# Side-chain substitutions in an antibody Fv against a DUF6894 protein

Our target is a DUF6894 domain-containing protein from Bradyrhizobium: MQTFYFDRKDGVPIRDRIGKQFSSDAEAIEYSKTLAAHFRKEAPAEPDLAIVVVSESGREIHREPVHPAAIS

Here is the starting Fv, with its heavy (HC) and light (LC) chains each numbered sequentially: VH: QVQLVQSGAEVKKPGSSVKVSCKASGGTLNNYLVNWVRQAPGQGLEWMGGIIPNYDKTNYAQKFQGRVTITADKSTSTAYMELSSLRSEDTAVYYCARPSSETRDYDTAMDVWGQGTTVTVSS VL: QSVLTQPPSASGTPGQRVTISCSGSSSDLIHAEMNWYQQLPGTAPKLLIYDNNKRASGVPDRFSGSKSGTSASLAISGLQSEDEADYYCAAFDFLRLRTVFGGGIKLTVL

Predicted structure:
């Protein structure tokens, strides 16, 4: 088990201060997709809004877009 | 020690607007999430919205969307909350609040509170 | 929409331990930061607990917070008469930069 952090990416300096424990990077990445889906229900329209998965050591593992690319 | 000093009490008629100020003394608001919270007589706390002045980042509670405007003047470390189309149920004490921490990992909890501004809406 | 439910009141006697609950009704609160505020009559709220379980500066160690899923608890051990107050839980949604308060709970010390 290790702690992963789920930072908001839009230039605002407020980070995930609590994190969540998972046994693998893959589980943390899957959680970021669930979190993005929940927030998508009422989120700013900013196209670059993402959840960044950060390991306990501070390494970026994944970026999950809150707004998936639209199909034109 | 930072203190948040709010503007004085107001008596307003229904349909008018009110603008409450919140000035930081001994500190700044510029890199903090500045919150506005109200409390009607005998009722609980109700979050209205907030602003991070340096990023001009605002957000509002859904209940107040369209009636509330939150702004800031970075040069004077003052935030403002304007509530329009006032009704009798808007009678409340209005607070501003921000975190105490100035670290890069900003605490978002409301640790420093203004003294409150009483707004009374009556005909 | 996110909603936080608190019982309307609780009571205890000096020296007892009381636990005040706060329940979320929305899955949006899974990752929320839970905070606790104390409000004495006629005063602005005071931060007690932030980041689920950390005490604010100057708060006695008899106050403790915890969070499990979308639910949070504030425990007060060694209850004292000055603990008679209203207590609010609050959830901070860091993605939306929004705070939601619970309805508040009046704690009476008998």
């Amino acid at each position: 088990m290790q702690t992963f952090y789920f930072d908001r990416k839009d230039g605002v300096p407020i980070r995930d201060r609590i994190g969540k424990q998972f046994s693998s990077d893959a589980e943390a990445i899957e959680y970021s997709k669930t979190l993005a889906a929940h927030f998508r229900k009422e989120a700013p329209a900013e196209p670059d809004l993402a959840i960044v998965v950060v390991s306990e050591s501070g390494r970026e593992i994944h970026r999950e877009p809150v707004h998936p690319a639209a199909i034109s | 020690q930072v203190q948040l000093v709010q503007s004085g009490a107001e008596v307003k008629k229904p349909g008018s607007s009110v603008k409450v100020s919140c000035k930081a003394s001994g500190g700044t608001l510029n890199n903090y999430l500045v919150n506005w919270v109200r409390q009607a007589p005998g009722q609980g706390l109700e979050w209205m919205g907030g602003i991070i002045p340096n990023y001009d980042k605002t957000n509002y509670a859904q209940k107040f969307q369209g009636r509330v405007t939150i702004t800031a003047d970075k040069s004077t470390s003052t935030a403002y909350m304007e509530l329009s189309s006032l009704r009798s149920e808007d009678t409340a004490v209005y607070y501003c609040a921000r975190p105490s921490s100035e670290t890069r990992d900003y605490d978002t909890a409301m640790d420093v509170w203004g003294q409150g501004t009483t707004v009374t809406v009556s005909s | 929409q996110s909603v936080l439910t608190q019982p309307p009141s609780a009571s205890g006697t000096p020296g007892q331990r009381v636990t005040i609950s706060c329940s979320g009704s929305s899955s949006d609160l899974i990752h929320a930061e839970m905070n606790w505020y104390q409000q004495l009559p006629g005063t602005a709220p005071k931060l007690l607990i932030y980041d689920n379980n950390k005490r604010a500066s100057g708060v006695p160690d008899r106050f403790s917070g915890s969070k499990s899923g979308t639910s949070a608890s504030l425990a007060i051990s060694g209850l004292q008469s000055e603990d008679e107050a209203d207590y609010y839980c609050a959830a901070f949604d860091f993605l939306r930069l929004r705070t939601v308060f619970g309805g508040g709970i009046k704690l009476t010390v008998l």

Nothing here is measured experimentally; the structures and binding effects are all computational predictions.

## LC glutamate 33 to tyrosine and LC arginine 96 to methionine

Predicted binding under these two substitutions is roughly preserved. LC Glu33 sits near the like-charged target Asp16, whereas tyrosine hydrogen-bonds to it and still touches target Ile18. LC Met96 lies against target His38, Phe39 and Glu42, but gives up arginine's hydrogen bonds to the backbone there. A gain may be cancelling a loss. The starting design remains our reference, the best so far.

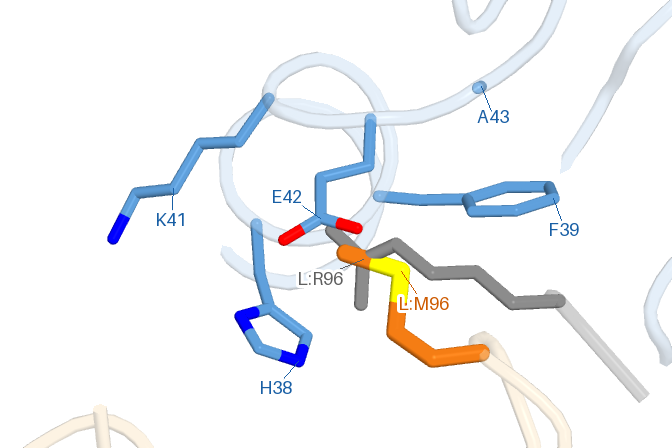
LC arginine 96 to methionine, with the old side chain gray, the new one orange, and target residues including His38, Phe39 and Glu42 blue. Dashes in these pictures mark polar contacts in a single prediction; only those that persist from model to model count as bonds in the text.

## HC aspartate 107 to asparagine and LC phenylalanine 94 to proline

With this pair in place, we expect binding to fall steeply relative to the reference. HC Asp107 only grazes target Arg17, while LC Phe94 rests on target Phe6 and Arg8. The new design cannot be placed reliably on the target. Proline removes an aromatic ring and constrains the loop, so it is a plausible cause, though we cannot separate the substitutions.

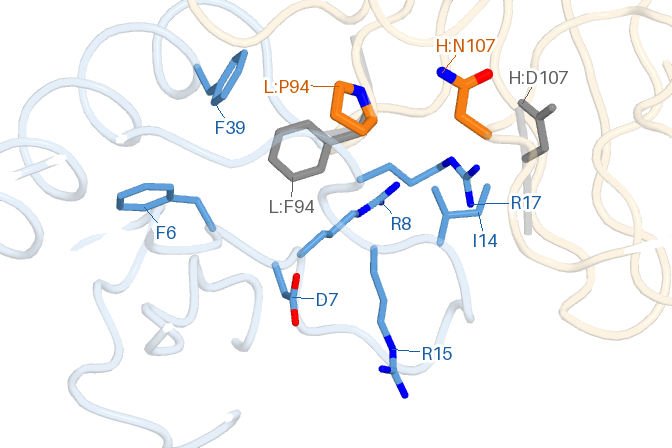
LC phenylalanine 94 to proline and HC aspartate 107 to asparagine, overlaid on the reference pose near target Phe6, Arg8 and Arg17.

## LC histidine 31 to phenylalanine and LC threonine 99 to tryptophan

Built from the same reference, this design is predicted to be much the weaker binder. LC His31 nestles against target Phe6 and Gly19 and hydrogen-bonds to target Asp16 and Tyr31; LC Thr99 makes no lasting contact. We get no dependable model of the new complex. Phenylalanine cannot make histidine's hydrogen bonds, but the bulky tryptophan could also disturb its own loop.

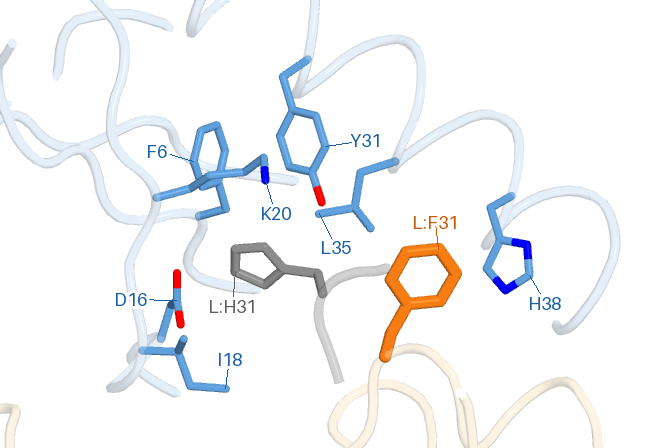
LC histidine 31 to phenylalanine, among target Phe6, Asp16, Tyr31 and Leu35.

## HC lysine 57 to methionine and LC histidine 31 to arginine

If we introduce these two, we see far looser predicted binding. HC Lys57, although close to target Arg8, forms salt bridges with target Asp10 and Glu46, which neutral methionine cannot do. Arginine may also be too long for the niche LC His31 occupies. With no trustworthy pose, either explanation remains open.

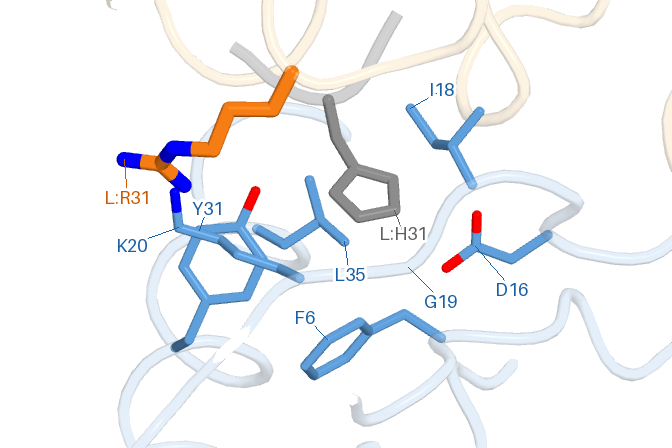
LC histidine 31 to arginine, overlaid on the reference pose near target Phe6, Asp16, Lys20 and Tyr31.

## HC tyrosine 106 to aspartate and LC aspartate 93 to phenylalanine

Modelled binding under this pair is severely impaired. HC Tyr106 leans on target Pro13, a nonpolar surface that suits a ring better than a small, charged aspartate. LC Asp93 has no consistent target contact, though it might support its loop. The new binding arrangement is uncertain, and we cannot apportion the loss.

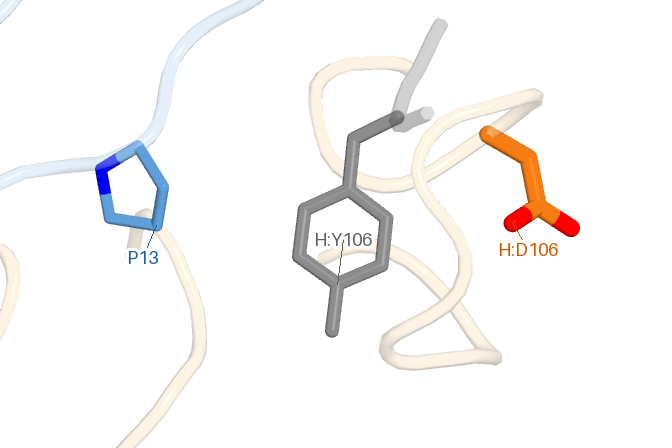
HC tyrosine 106 to aspartate, beside target Pro13.

## HC threonine 108 to leucine and LC histidine 31 to glutamine

Once both substitutions are made, binding is expected to drop far below the reference. HC Thr108 touches target Ile14 beforehand, and no convincing pose emerges afterward. Glutamine can hydrogen-bond but lacks histidine's flat ring. Three different replacements of LC His31 now accompany large losses, suggesting that both its shape and polarity matter, although each comes with a second substitution.

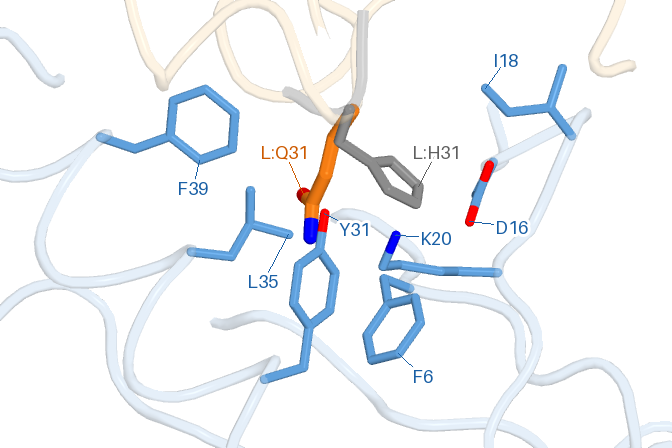
LC histidine 31 to glutamine, overlaid on the reference pose near target Phe6, Asp16 and Tyr31.

## LC phenylalanine 94 to tyrosine and LC threonine 99 to serine

This design also comes from the starting sequence, and it is the stronger predicted binder. LC Tyr94 keeps a ring against target Phe6 and adds a hydrogen bond to that residue's backbone. It now lies along target Ile14, Arg15 and Asp16 instead of Arg8. Nearby, LC Leu95 reaches target Leu35, while LC His31 loses its packing against target Asp16.

Neither threonine nor serine at LC 99 engages the target steadily, so the added hydroxyl is the likelier explanation, though it is not tested alone. We carry both substitutions into the new reference.

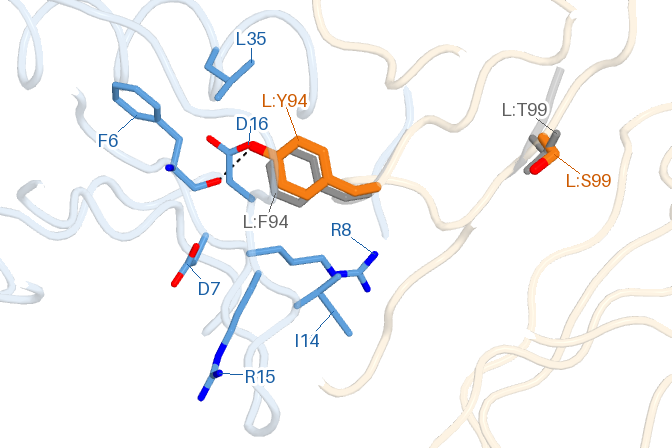
LC phenylalanine 94 to tyrosine and LC threonine 99 to serine, with target Phe6, Arg8, Ile14, Arg15 and Asp16.

## LC glutamate 33 to aspartate and LC tyrosine 94 to valine

If we make these substitutions, the prediction is much looser binding. In the reference, LC Glu33 touches target Arg17 and Ile18, and aspartate has less reach. Valine offers neither the ring nor the hydroxyl of LC Tyr94. Shortening both may leave this stretch of target poorly covered, but the new pose is too uncertain to tell.

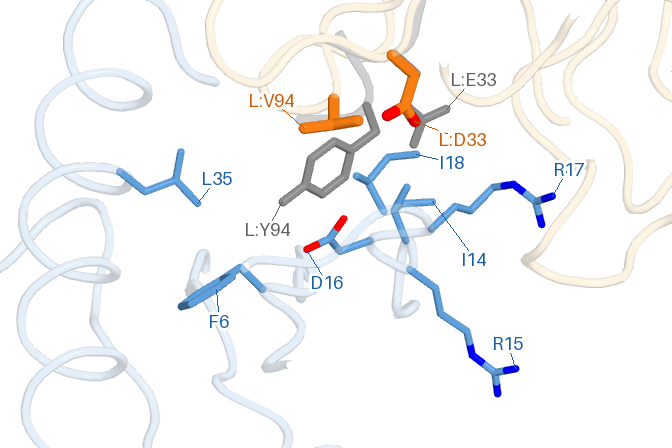
LC tyrosine 94 to valine and LC glutamate 33 to aspartate, overlaid on the reference pose near target Phe6 and Ile14 through Ile18.

## HC tyrosine 106 to arginine

Predicted binding under HC tyrosine 106 to arginine is greatly impaired. The reference tyrosine now rests against target Ile14, and the arginine design finds no reliable placement. Here a single substitution is responsible. Together with the earlier aspartate, it suggests that this nonpolar part of the target loop prefers an aromatic ring to either charge.

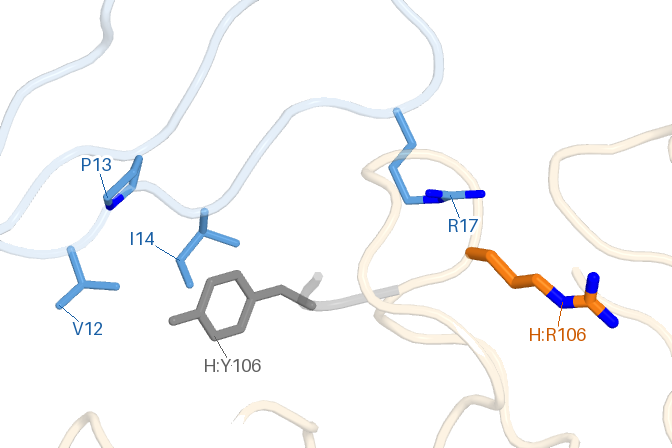
HC tyrosine 106 to arginine, overlaid on the reference pose near target Val12, Pro13, Ile14 and Arg17.

## HC isoleucine 52 to phenylalanine and HC arginine 104 to tryptophan

With these two aromatics, binding is expected to stay about level with the reference. HC Ile52 only brushes target Ile14, whereas phenylalanine covers both Val12 and Ile14. HC Trp104 makes no stable contact, shedding arginine's like-charge encounter with target Arg15 but also its packing there and its hydrogen bond to the target Asp16 backbone. These effects may offset one another, and we keep neither substitution.

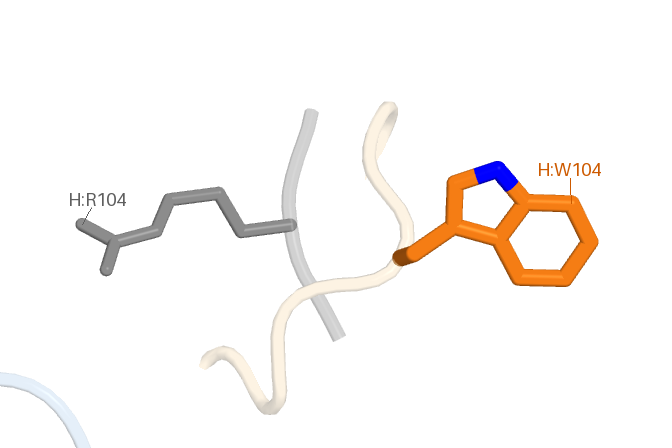
HC arginine 104 to tryptophan, with the old binder overlaid on the new pose and no target residue near enough to draw.

## HC aspartate 107 to proline and LC histidine 31 to glycine

Made from the reference, this design is the weaker predicted binder. HC Asp107 lies against target Arg17, which proline scarcely reaches. Glycine loses LC His31's hydrogen bond to target Tyr31 and its packing against target Tyr31 and Leu35. Both positions give up contact, so both may contribute.

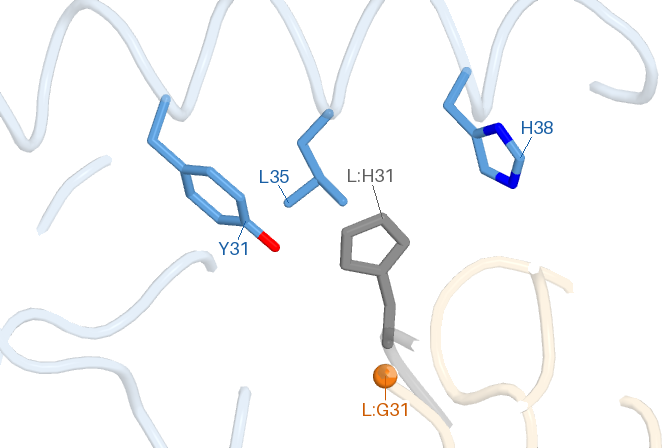
LC histidine 31 to glycine, facing target Tyr31, Leu35 and His38.

## HC threonine 108 to glycine

If we introduce HC threonine 108 to glycine, we see tighter computed binding. Neither the threonine in the current reference nor the glycine holds a steady target contact, so direct contacts do not explain the gain. LC Lys54 is no longer close to the like-charged target Arg17, but that also happens in the preceding, weaker design. Perhaps glycine lets the HC loop settle more easily. This becomes the reference.

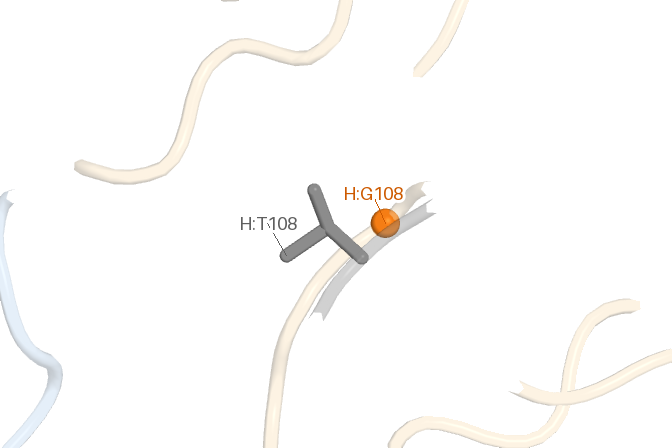
HC threonine 108 to glycine, with no target residue near enough to draw.

## HC aspartate 107 to asparagine and LC serine 27 to tyrosine

Modelled binding under this pair is improved. LC Ser27 has no persistent contact in the reference, whereas tyrosine reaches Thr34 and His38 on the target helix. LC Arg96 also gains a hydrogen bond to the backbone of target Phe39. HC Asn107 stays against target Arg17 but loses aspartate's salt bridge. The added helix coverage may outweigh that loss, though neither effect is isolated. Both substitutions enter the reference.

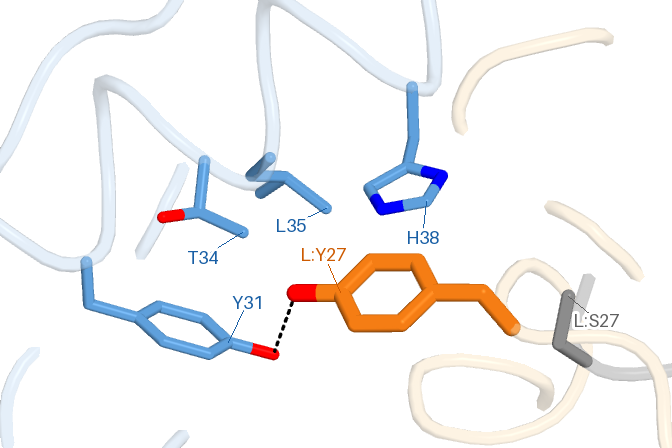
LC serine 27 to tyrosine, beside target Tyr31, Thr34, Leu35 and His38.

## LC asparagine 52 to leucine

Once we change LC asparagine 52 to leucine, binding is expected to decrease relative to the reference. Asparagine just skims target Ile18, while leucine packs against it, and LC His31 gains contact with target Gly19. These added contacts do not account for the loss. We keep the asparagine.

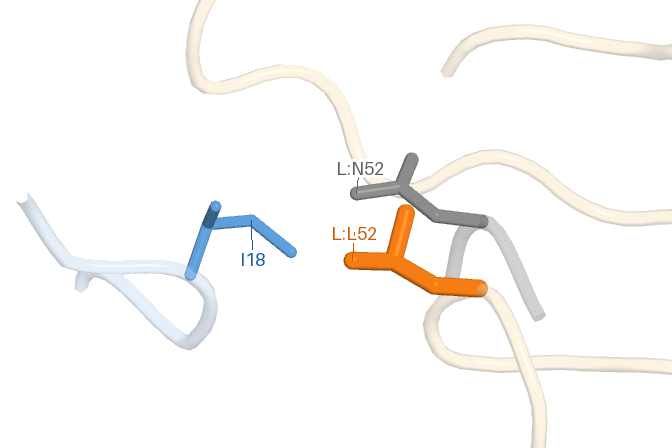
LC asparagine 52 to leucine, next to target Ile18.

## HC arginine 104 to phenylalanine and LC tyrosine 94 to phenylalanine

Derived from the reference, this design is predicted to be the weaker binder. At HC 104, neither side chain now touches the target consistently. LC Phe94 still lies along target Ile14, Arg15 and Asp16, but loses both the hydrogen bond and the packing with target Phe6. That again points toward the tyrosine hydroxyl, although the HC substitution could contribute.

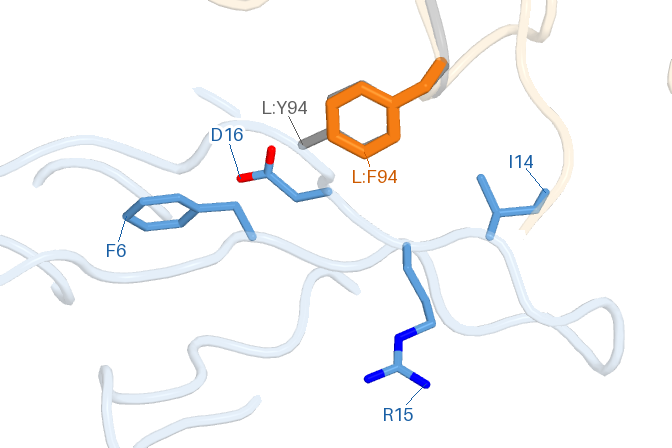
LC tyrosine 94 to phenylalanine, with target Phe6, Ile14, Arg15 and Asp16.

## What this target wants from a binder

The best design combines LC serine 27 to tyrosine, LC phenylalanine 94 to tyrosine, LC threonine 99 to serine, HC aspartate 107 to asparagine and HC threonine 108 to glycine. Its interface is confidently modelled, and it is predicted to bind far better than the start.

Here is its sequence: VH: QVQLVQSGAEVKKPGSSVKVSCKASGGTLNNYLVNWVRQAPGQGLEWMGGIIPNYDKTNYAQKFQGRVTITADKSTSTAYMELSSLRSEDTAVYYCARPSSETRDYNGAMDVWGQGTTVTVSS VL: QSVLTQPPSASGTPGQRVTISCSGSSYDLIHAEMNWYQQLPGTAPKLLIYDNNKRASGVPDRFSGSKSGTSASLAISGLQSEDEADYYCAAFDYLRLRSVFGGGIKLTVL

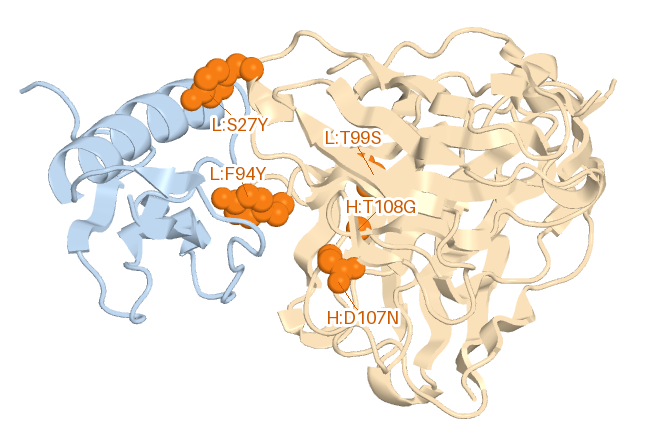
The whole final complex, with the target pale blue, the binder pale orange and side chains that differ from the start as orange spheres.

The predictions favor rings that can both pack and hydrogen-bond: LC Tyr94 against target Phe6, and LC His31 against target Tyr31. They also favor HC Tyr106 on the nonpolar target loop from Val12 to Ile14, glycine at HC 108, and probably LC Tyr27 on the helix.

Around these, the model places hydrophobic LC Leu95 against target Leu35, Phe39 and Ile51, and LC Arg96 on the backbone at the helix end. Complementary charges pair HC Lys57 with target Asp10 and Glu46, HC Asp105 and LC Asp51 with target Arg17, and LC Arg98 with target Glu42, though none is tested alone.

The predictions argue against charge at HC 106 and leucine at LC 52 and, on the evidence of paired substitutions, against replacing LC His31 or removing the ring or hydroxyl at LC 94. Extra contact alone does not guarantee better predicted binding.